# Nanobody variants against a Chloroflexota VWA domain-containing protein

Target, a VWA domain-containing protein from unclassified Chloroflexota (possibly one domain of it): MGHPSLGLPPADRTAGHPRAAARLRAERHRLAPLALEASVRLAPAFAARYSEVDMRRFLRDLDRHIEQLARALETDEDGFVTNYGEWLVPVYRRRGVPMRDFIVLLGGLRDAVLTVLPSEDVTVTRRLIERWAGRLKHHGRLPGDHQGNRIVRFFWKGAGFADDSVV

Starting nanobody, numbered sequentially along the chain: EVQLVESGGGLVQAGGSLRLSCAASGFISSRSVRYWYRQAPGKEREWVAAIYSGDETQYADSVKGRFTISRDNSKNTVYLQMNSLKPEDTAVYYCNVLTIIGINLLFKYWGQGTQVTVSS

Backbone model:
């Protein structure tokens, strides 16, 4: 049902973009590697900060992000940014991933998904991803942001030392 | 399994040149990205240069115009030509390979590093 203040019901605008969603799902396993490649190209220093294990984890994350983006496009729901996107902030923080690196991942996701979308879907999709990235800038710097070797940081946290509370 | 071995480091006066090599033993996918990084004492490792499939290159601002990355596929080797060297370029230089083939196929290899020291 369209918005009453707009007069006539909108044609297909309330149905979202199901063809874009279907395209993303069909290409998902190809797109996630491309998104990570694009992320590293946007910020080559990114690759130096993360181990092979971390990079494989980012690959799996991007695969999940693509599915959630497809869901948002399919239903034209705003929850992608406000629910899914905001839920991920503390998840990445606990993994030692600062918001600046998360923003790099979103840039790679944007670049990859836009390679497969028809032109009529590019604008809405780019807007969703860029809104998400913009809200991450709003979260500011994380405690312990770019602490250098993340293995060393996880080692001390995993050892149960009380001074982990400083971070 | 792939091993990367850097060579060509050494001591050089400011303004001088060095050419680093990174030879790989084993198969490296044509989709791989080859990198040079460096780490000065007490500093975080920083990216220097990248060469992508299709030979597109990218450089850190601090080295652009002075350093050139290149490769020779017949020797499975990547090079870093370093000109107009400055004391600030003093670091251990590492090569790295990143291969992303599919959702479950990602490989990342580091070399042991080669020391570059630039005297004033």
């Amino acid at each position: 049902m369209g918005h009453p203040s707009l007069g006539l019901p909108p044609a297909d605008r309330t149905a979202g973009h199901p063809r874009a969603a279907a395209r993303l799902r069909a290409e998902r396993h190809r797109l996630a590697p491309l998104a990570l490649e694009a992320s590293v190209r946007l910020a080559p220093a990114f690759a130096a900060r993360y181990s092979e294990v971390d990079m494989r984890r980012f690959l799996r994350d991007l695969d999940r992000h693509i599915e959630q983006l497809a869901r948002a496009l399919e239903t034209d729901e705003d929850g992608f940014v406000t629910n899914y996107g905001e839920w991920l902030v503390p998840v990445y923080r606990r993994r030692g991933v600062p918001m600046r690196d998360f923003i790099v991942l979103l840039g790679g996701l944007r670049d990859a998904v836009l390679t497969v979308l028809p032109s009529e879907d590019v604008t809405v999709t780019r807007r969703l991803i860029e809104r998400w990235a913009g809200r991450l800038k709003h979260h500011g710097r994380l405690p312990g942001d770019h602490q250098g070797n993340r293995i060393v940081r996880f080692f001390w946290k995993g050892a149960g030392f009380a001074d982990d509370s400083v971070v | 399994e792939v091993q990367l071995v850097e060579s060509g480091g050494g001591l050089v006066q400011a303004g001088g040149s060095l050419r680093l090599s990174c030879a790989a033993s084993g198969f490296i996918s044509s989709r791989s990205v080859r990198y040079w990084y460096r780490q000065a004492p007490g500093k975080e490792r920083e990216w220097v240069a990248a060469i992508y499939s299709g030979d597109e290159t990218q450089y850190a601002d601090s080295v652009k115009g002075r350093f050139t990355i290149s490769r020779d596929n017949s020797k499975n080797t990547v090079y870093l030509q370093m000109n107009s060297l400055k004391p600030e370029d003093t670091a251990v230089y590492y090569c790295n390979v990143l291969t992303i083939i599919g959702i479950n196929l990602l490989f990342k290899y580091w070399g042991q590093g080669t020391q570059v020291t630039v005297s004033s």

All structures and binding changes described here are computational predictions, not experimental observations.

## CDR3 and neighboring CDR1

The first variant is I100R/K108N. Binder I100 lies against target P33, L36, E37 and L59, while binder K108 hydrogen-bonds to the target backbone at A47, Y50 and E52. Of the two, the starting nanobody is predicted to be by far the better binder, and it remains the working design. The variant yields no reliable complex. Arginine may suit the largely nonpolar patch poorly, and asparagine may be too short to replace lysine.

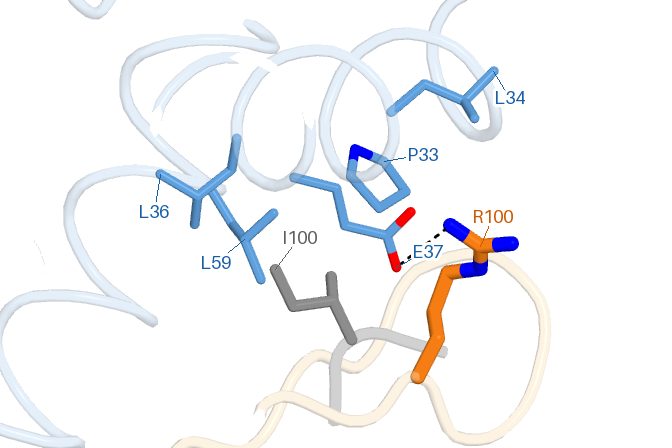
I100R near target P33, L36, E37 and L59, with the old side chain gray, the new one orange and target residues blue. Only one of the repeated predictions is pictured each time, with dashes for its possible hydrogen bonds; the description keeps to bonds found in a majority of the models.

In V33F/G102S, binder V33 has no consistent contact to lose, and G102 only grazes target P33 and L59. After these mutations, the binder is predicted to bind tighter, and both are carried forward. F33 spreads across target E37, V40 and R41, while S102 remains peripheral. The added aromatic surface is a plausible cause, although binder I103 also shifts onto target R56 and R60.

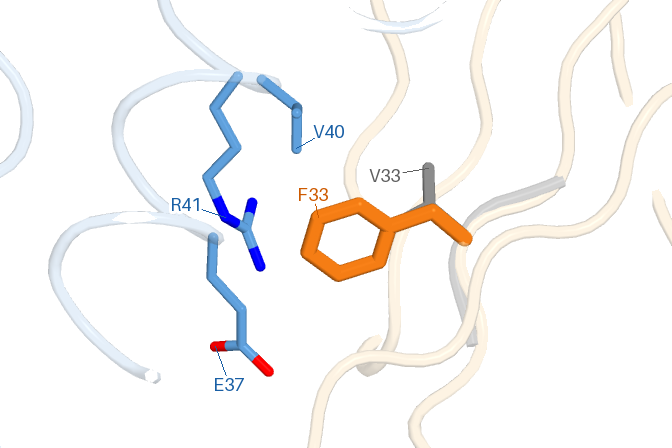
V33F near target E37, V40 and R41, with the old binder overlaid on the new pose.

I103D/F107I replaces binder I103, now resting on target R56 and R60, and F107, which brushes target E52. Where these mutations are made, predicted affinity slips, so neither is kept. D103 hydrogen-bonds to target H29 but sits near the like charge of target D63, and I107 makes no lasting contact. Repulsion and lost packing may outweigh the new bond.

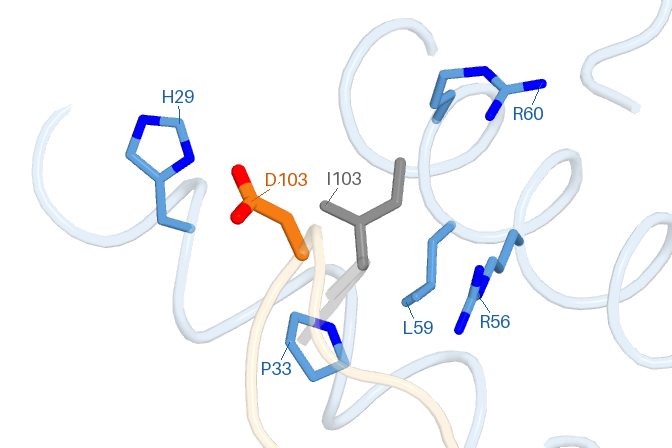
I103D with target H29, R56, L59 and R60.

Y52W/I100V/I103T changes binder Y52, which lies on target R41, along with I100 on target P33, L36 and E37, and I103 on target R56 and R60. The variant is predicted to perform worse than the working design and is dropped. W52 still meets target R41, but binder E56 loses its salt bridge there. V100 trades target L36 for L59, and T103 moves to target D63. The smaller side chains may fill the surface less well.

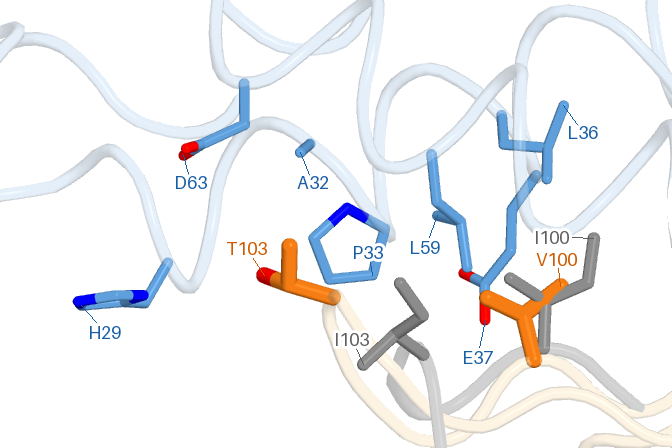
I100V/I103T with target P33, L36, E37, L59 and D63.

## The surface around target R41 and its flanks

R31L/Q58F removes two polar interactions, the salt bridge from binder R31 to target E37 and the hydrogen bond from binder Q58 to the backbone of target R41. The prediction is that binding is essentially unchanged, and the working design stays. L31 finds no stable partner, while F58 settles on target P44 and binder Y52 gains a hydrogen bond to target E37. Gains and losses may cancel.

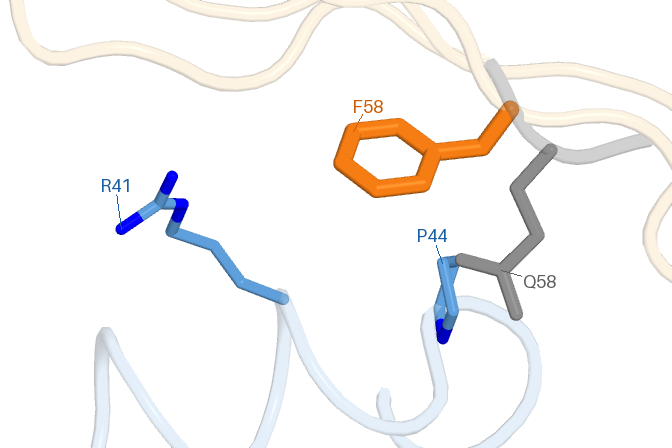
Q58F with target R41 and P44.

E56D/I103Y/L106H alters binder E56, paired with target R41, and I103, on target R56 and R60. It also replaces L106, which nestles among target E52, M55, R56 and L59. These mutations should make binding much weaker, according to the prediction, and are discarded. Y103 reaches target H29 and L59 and hydrogen-bonds to D63, but the shorter D56 loses the salt bridge and H106 merely skims target E52. Vacating the leucine site is probably costly.

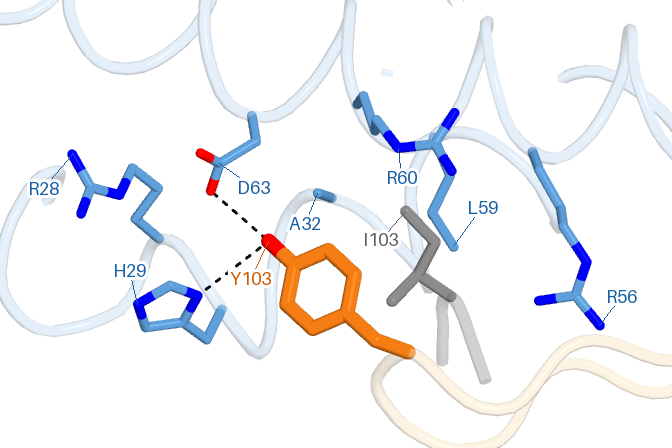
I103Y with target H29, R56, L59, R60 and D63.

S53G/Q58F/F107H again removes the bond from binder Q58 to target R41, and changes S53 and F107, which lightly touch target R41 and E52, respectively. Here the variant is the better predicted binder of the two and becomes the working design. F58 covers both target R41 and P44, G53 makes no regular contact, and H107 stays marginal. Binder Y35 takes over from Y37 in hydrogen-bonding to the backbone of target P44. The ring at 58 may help, but Q58F brought no net gain alongside R31L, so its partners could matter.

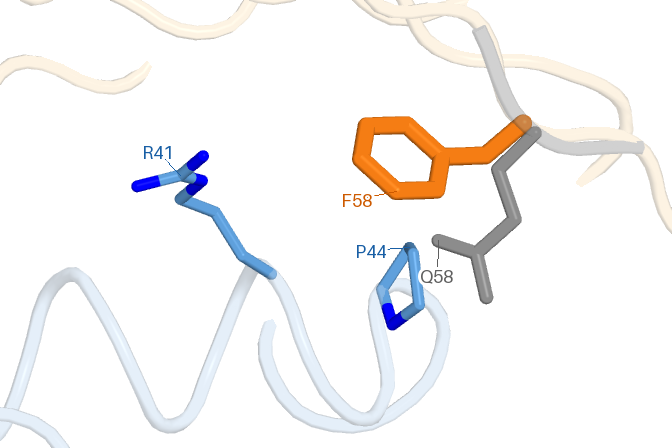
Q58F near target R41 and P44, with the old binder overlaid on the new pose.

R31L/Y52S/L105E gives up the salt bridge from binder R31 to target E37, as well as the contacts of binder Y52 with target E37 and R41. Binder L105 has no steady partner. With these mutations, the binder is expected to bind tighter, and all three join the working design. This time L31 packs against target P33, L34 and E37, while S52 hardly reaches R41 and E105 stays free. Binder I100 regains target E37, and I103 moves toward target H29 and A32. Removing the bulky tyrosine may let CDR1 sit differently, although no variant isolates that effect.

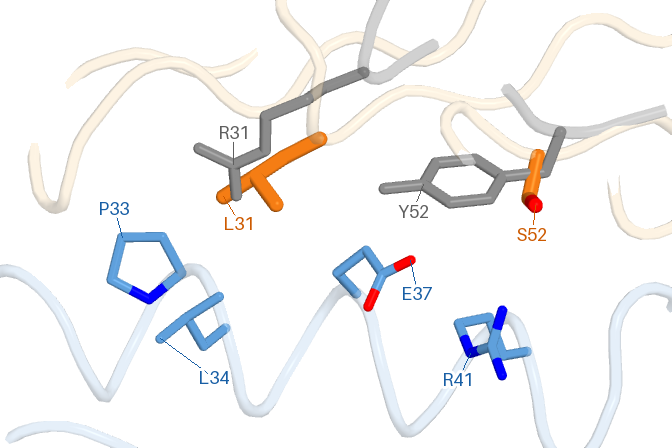
R31L/Y52S with target P33, L34, E37 and R41.

## The helices carrying target V40 and M55

S102V/L106R changes binder S102, at the fringe of target P33 and L59, and L106, seated on target M55, R56 and L59. Predicted affinity falls sharply, and the variant is rejected. No dependable pose emerges. Arginine would plausibly bring a charge onto a hydrophobic patch, next to the positive target R56.

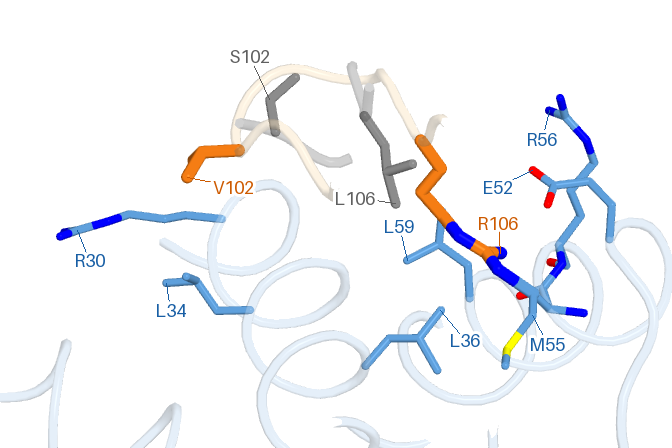
L106R/S102V with target L36, M55, R56 and L59.

Y35H/L98K/S102M replaces binder Y35, on target P44 and A47, L98, which bridges target V40 and M55, and the peripheral S102. In the model, this variant performs far worse than the working design and is not retained. Its placement is uncertain, but burying lysine between two nonpolar residues is a likely liability.

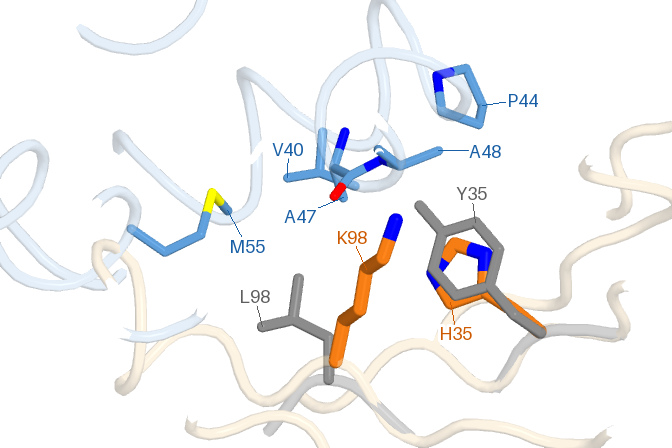
L98K/Y35H near target V40, P44, A47 and M55, with the variant overlaid on the earlier design's pose.

S102R/K108S pairs a change at binder S102, beside target P33 and L59, with removal of the lysine that bonds to the target backbone at A47 and Y50. The calculation indicates greatly weakened binding, so the working design stands. There is no credible pose to inspect. Serine probably cannot reach the carbonyls that lysine engages, and R102 may add crowding.

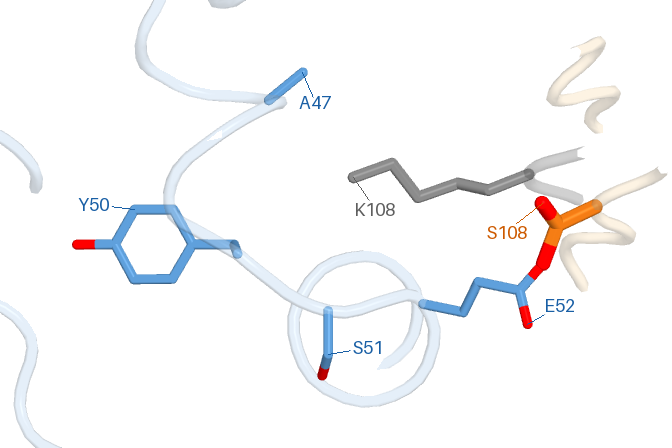
K108S with target A47, Y50, S51 and E52.

L31Y/F33L/Y35F alters three binder CDR1 residues: L31 on target P33, L34 and E37, F33 on target E37, V40 and R41, and Y35 on target P44 and A47. Together they are expected to make binding much weaker and are not kept. Y31 makes only glancing contact, L33 no longer reaches target R41, and F35 lacks the hydroxyl that bonded to target P44. Hydrophobicity alone seems insufficient without the matching shape and hydrogen bond.

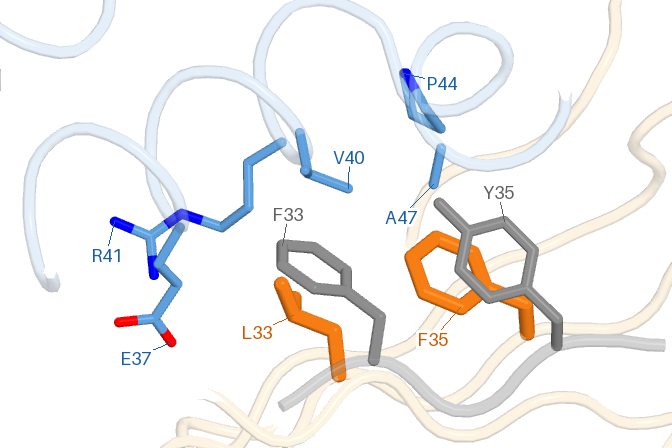
Y35F/F33L with target E37, V40, R41, P44 and A47.

L106N/K108R changes binder L106, on target M55, R56 and L59, and K108, bonded to the target backbone at A47, Y50 and E52. Between the two designs, the prediction strongly favors the working design, which stays. The variant cannot be placed with confidence. Asparagine presumably gives up nonpolar packing, and arginine keeps the charge but may not reproduce lysine's geometry.

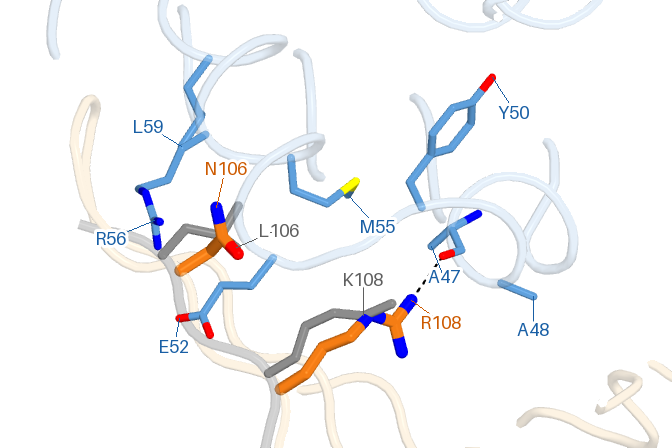
K108R/L106N with target A47, Y50, E52, M55, R56 and L59.

## The CDR loops along the target helices

F58W/I103V/L106I makes conservative changes to binder F58, on target R41 and P44, I103, on target H29, A32 and D63, and L106, on target M55, R56 and L59. The resulting binder is predicted to bind more loosely and is set aside. W58 and I106 keep the same partners, while V103 shifts to target L59 and R60. Binder L31, Y35 and W47 each lose some packing, suggesting a subtly poorer fit overall.

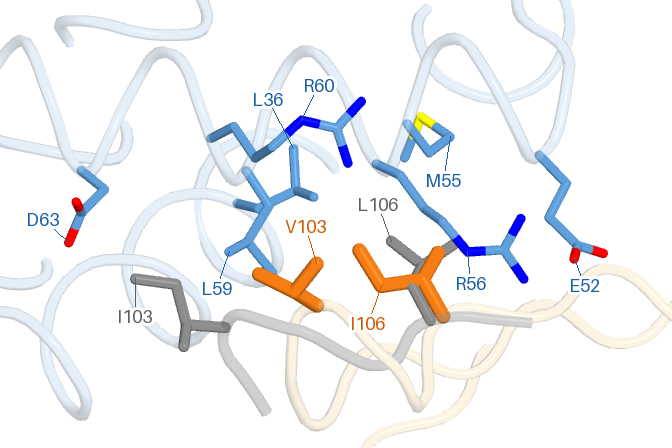
L106I/I103V with target M55, R56, L59, R60 and D63.

L31S/F58W/L106E replaces binder L31, on target P33, L34 and E37, F58, on target R41 and P44, and L106, on target M55, R56 and L59. Computed affinity drops steeply, and the mutations are discarded. No convincing complex forms in the model. Two leucine contacts turn polar at once, which any attraction between binder E106 and target R56 apparently cannot offset.

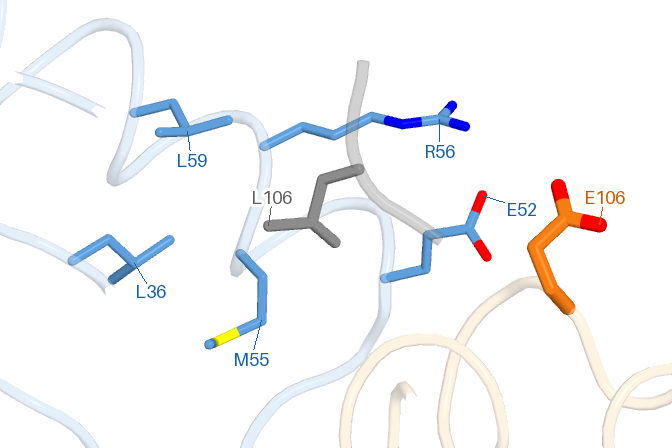
L106E near target M55, R56 and L59, with the variant overlaid on the earlier design's pose.

I100Y/S102W enlarges binder I100, lodged among target P33, L36, E37 and L59, and S102 at the edge of that site. The variant is predicted to perform much worse than the working design and is dropped. Y100 retains only target P33 and L59, and W102 finds no partner. Packing by binder L31, Y35 and L98 also thins, so the rings may be too bulky to seat properly.

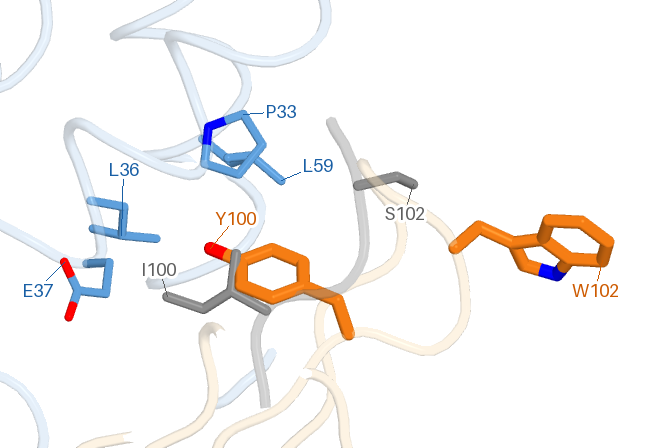
I100Y/S102W with target P33, L36, E37 and L59.

F33I/D55G/H107D changes binder F33, across target E37, V40 and R41, the non-contacting D55, and H107, loosely beside target E52 and R56. The expectation is a large loss of binding, and the working design is unchanged. I33 holds only target V40, G55 stays clear, and binder L31 loses its packing. D107 forms a salt bridge with target R56 but approaches the acidic target E52. Mixed electrostatics probably cannot repay the lost CDR1 surface.

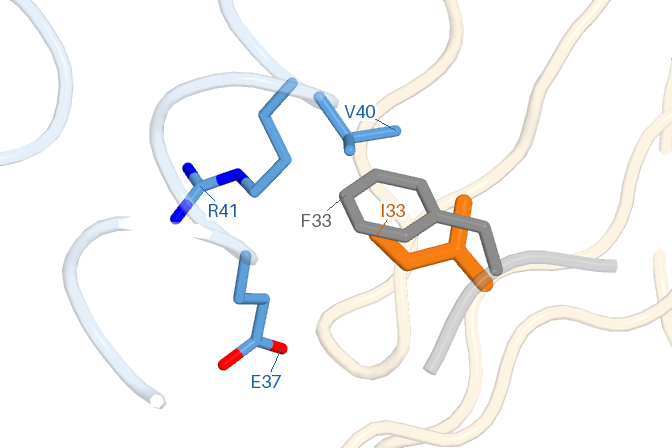
F33I with target E37, V40 and R41.

Y35H/I100L replaces binder Y35, which packs on target P44 and A47 and bonds to the P44 backbone, and I100, among target P33, L36, E37 and L59. These mutations are predicted to make binding far weaker and are not adopted. H35 loses the hydrogen bond and most contact, and L100 keeps only target E37. Tyrosine's reach and isoleucine's branching may both matter.

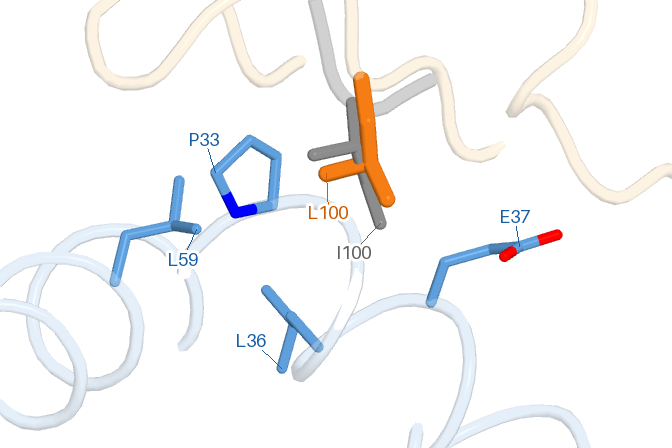
I100L with target P33, L36, E37 and L59.

## What the target wants from a binder

The best design carries R31L/V33F/Y52S/S53G/Q58F/G102S/L105E/F107H. It has a confidently modelled interface and is predicted to bind far better than the starting nanobody.

Final sequence: EVQLVESGGGLVQAGGSLRLSCAASGFISSLSFRYWYRQAPGKEREWVAAISGGDETFYADSVKGRFTISRDNSKNTVYLQMNSLKPEDTAVYYCNVLTIISINELHKYWGQGTQVTVSS

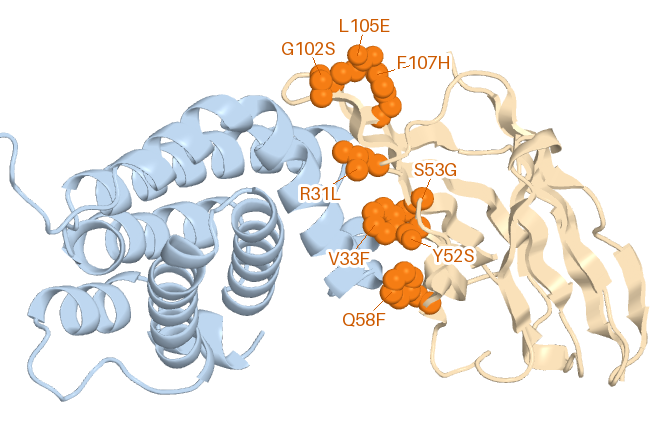
The whole final complex, with the target pale blue, the binder pale orange and side chains that differ from the start as orange spheres.

The predictions favor closely fitted nonpolar side chains along the target's helices, though every variant combines mutations and single-position preferences are therefore inferred. In CDR3, binder L98 spans target V40 and M55, I100 fills the site between target P33, L36, E37 and L59, and L106 covers target M55, R56 and L59. Binder I103 extends this surface to target H29, A32 and D63. In the other loops, phenylalanines at binder positions 33 and 58 lie along target E37 to P44, and leucine at 31 can cover target P33 and L34.

The favored polar contacts go to the target backbone, from binder Y35 to target P44 and from binder K108 to target A47, Y50 and E52. The salt bridge from binder R31 appears dispensable, and binder positions 52, 53, 102, 105 and 107 make little direct contact in the best design.

The predictions argue against charged or polar side chains at binder 98, 100, 103 and 106, aliphatic replacements for F33, and replacing Y35 or K108. Larger residues at 102 appear only in variants with much weaker predicted binding. Even conservative swaps at 100, 103 and 106 accompany predicted losses, suggesting that this target rewards shape as well as hydrophobicity.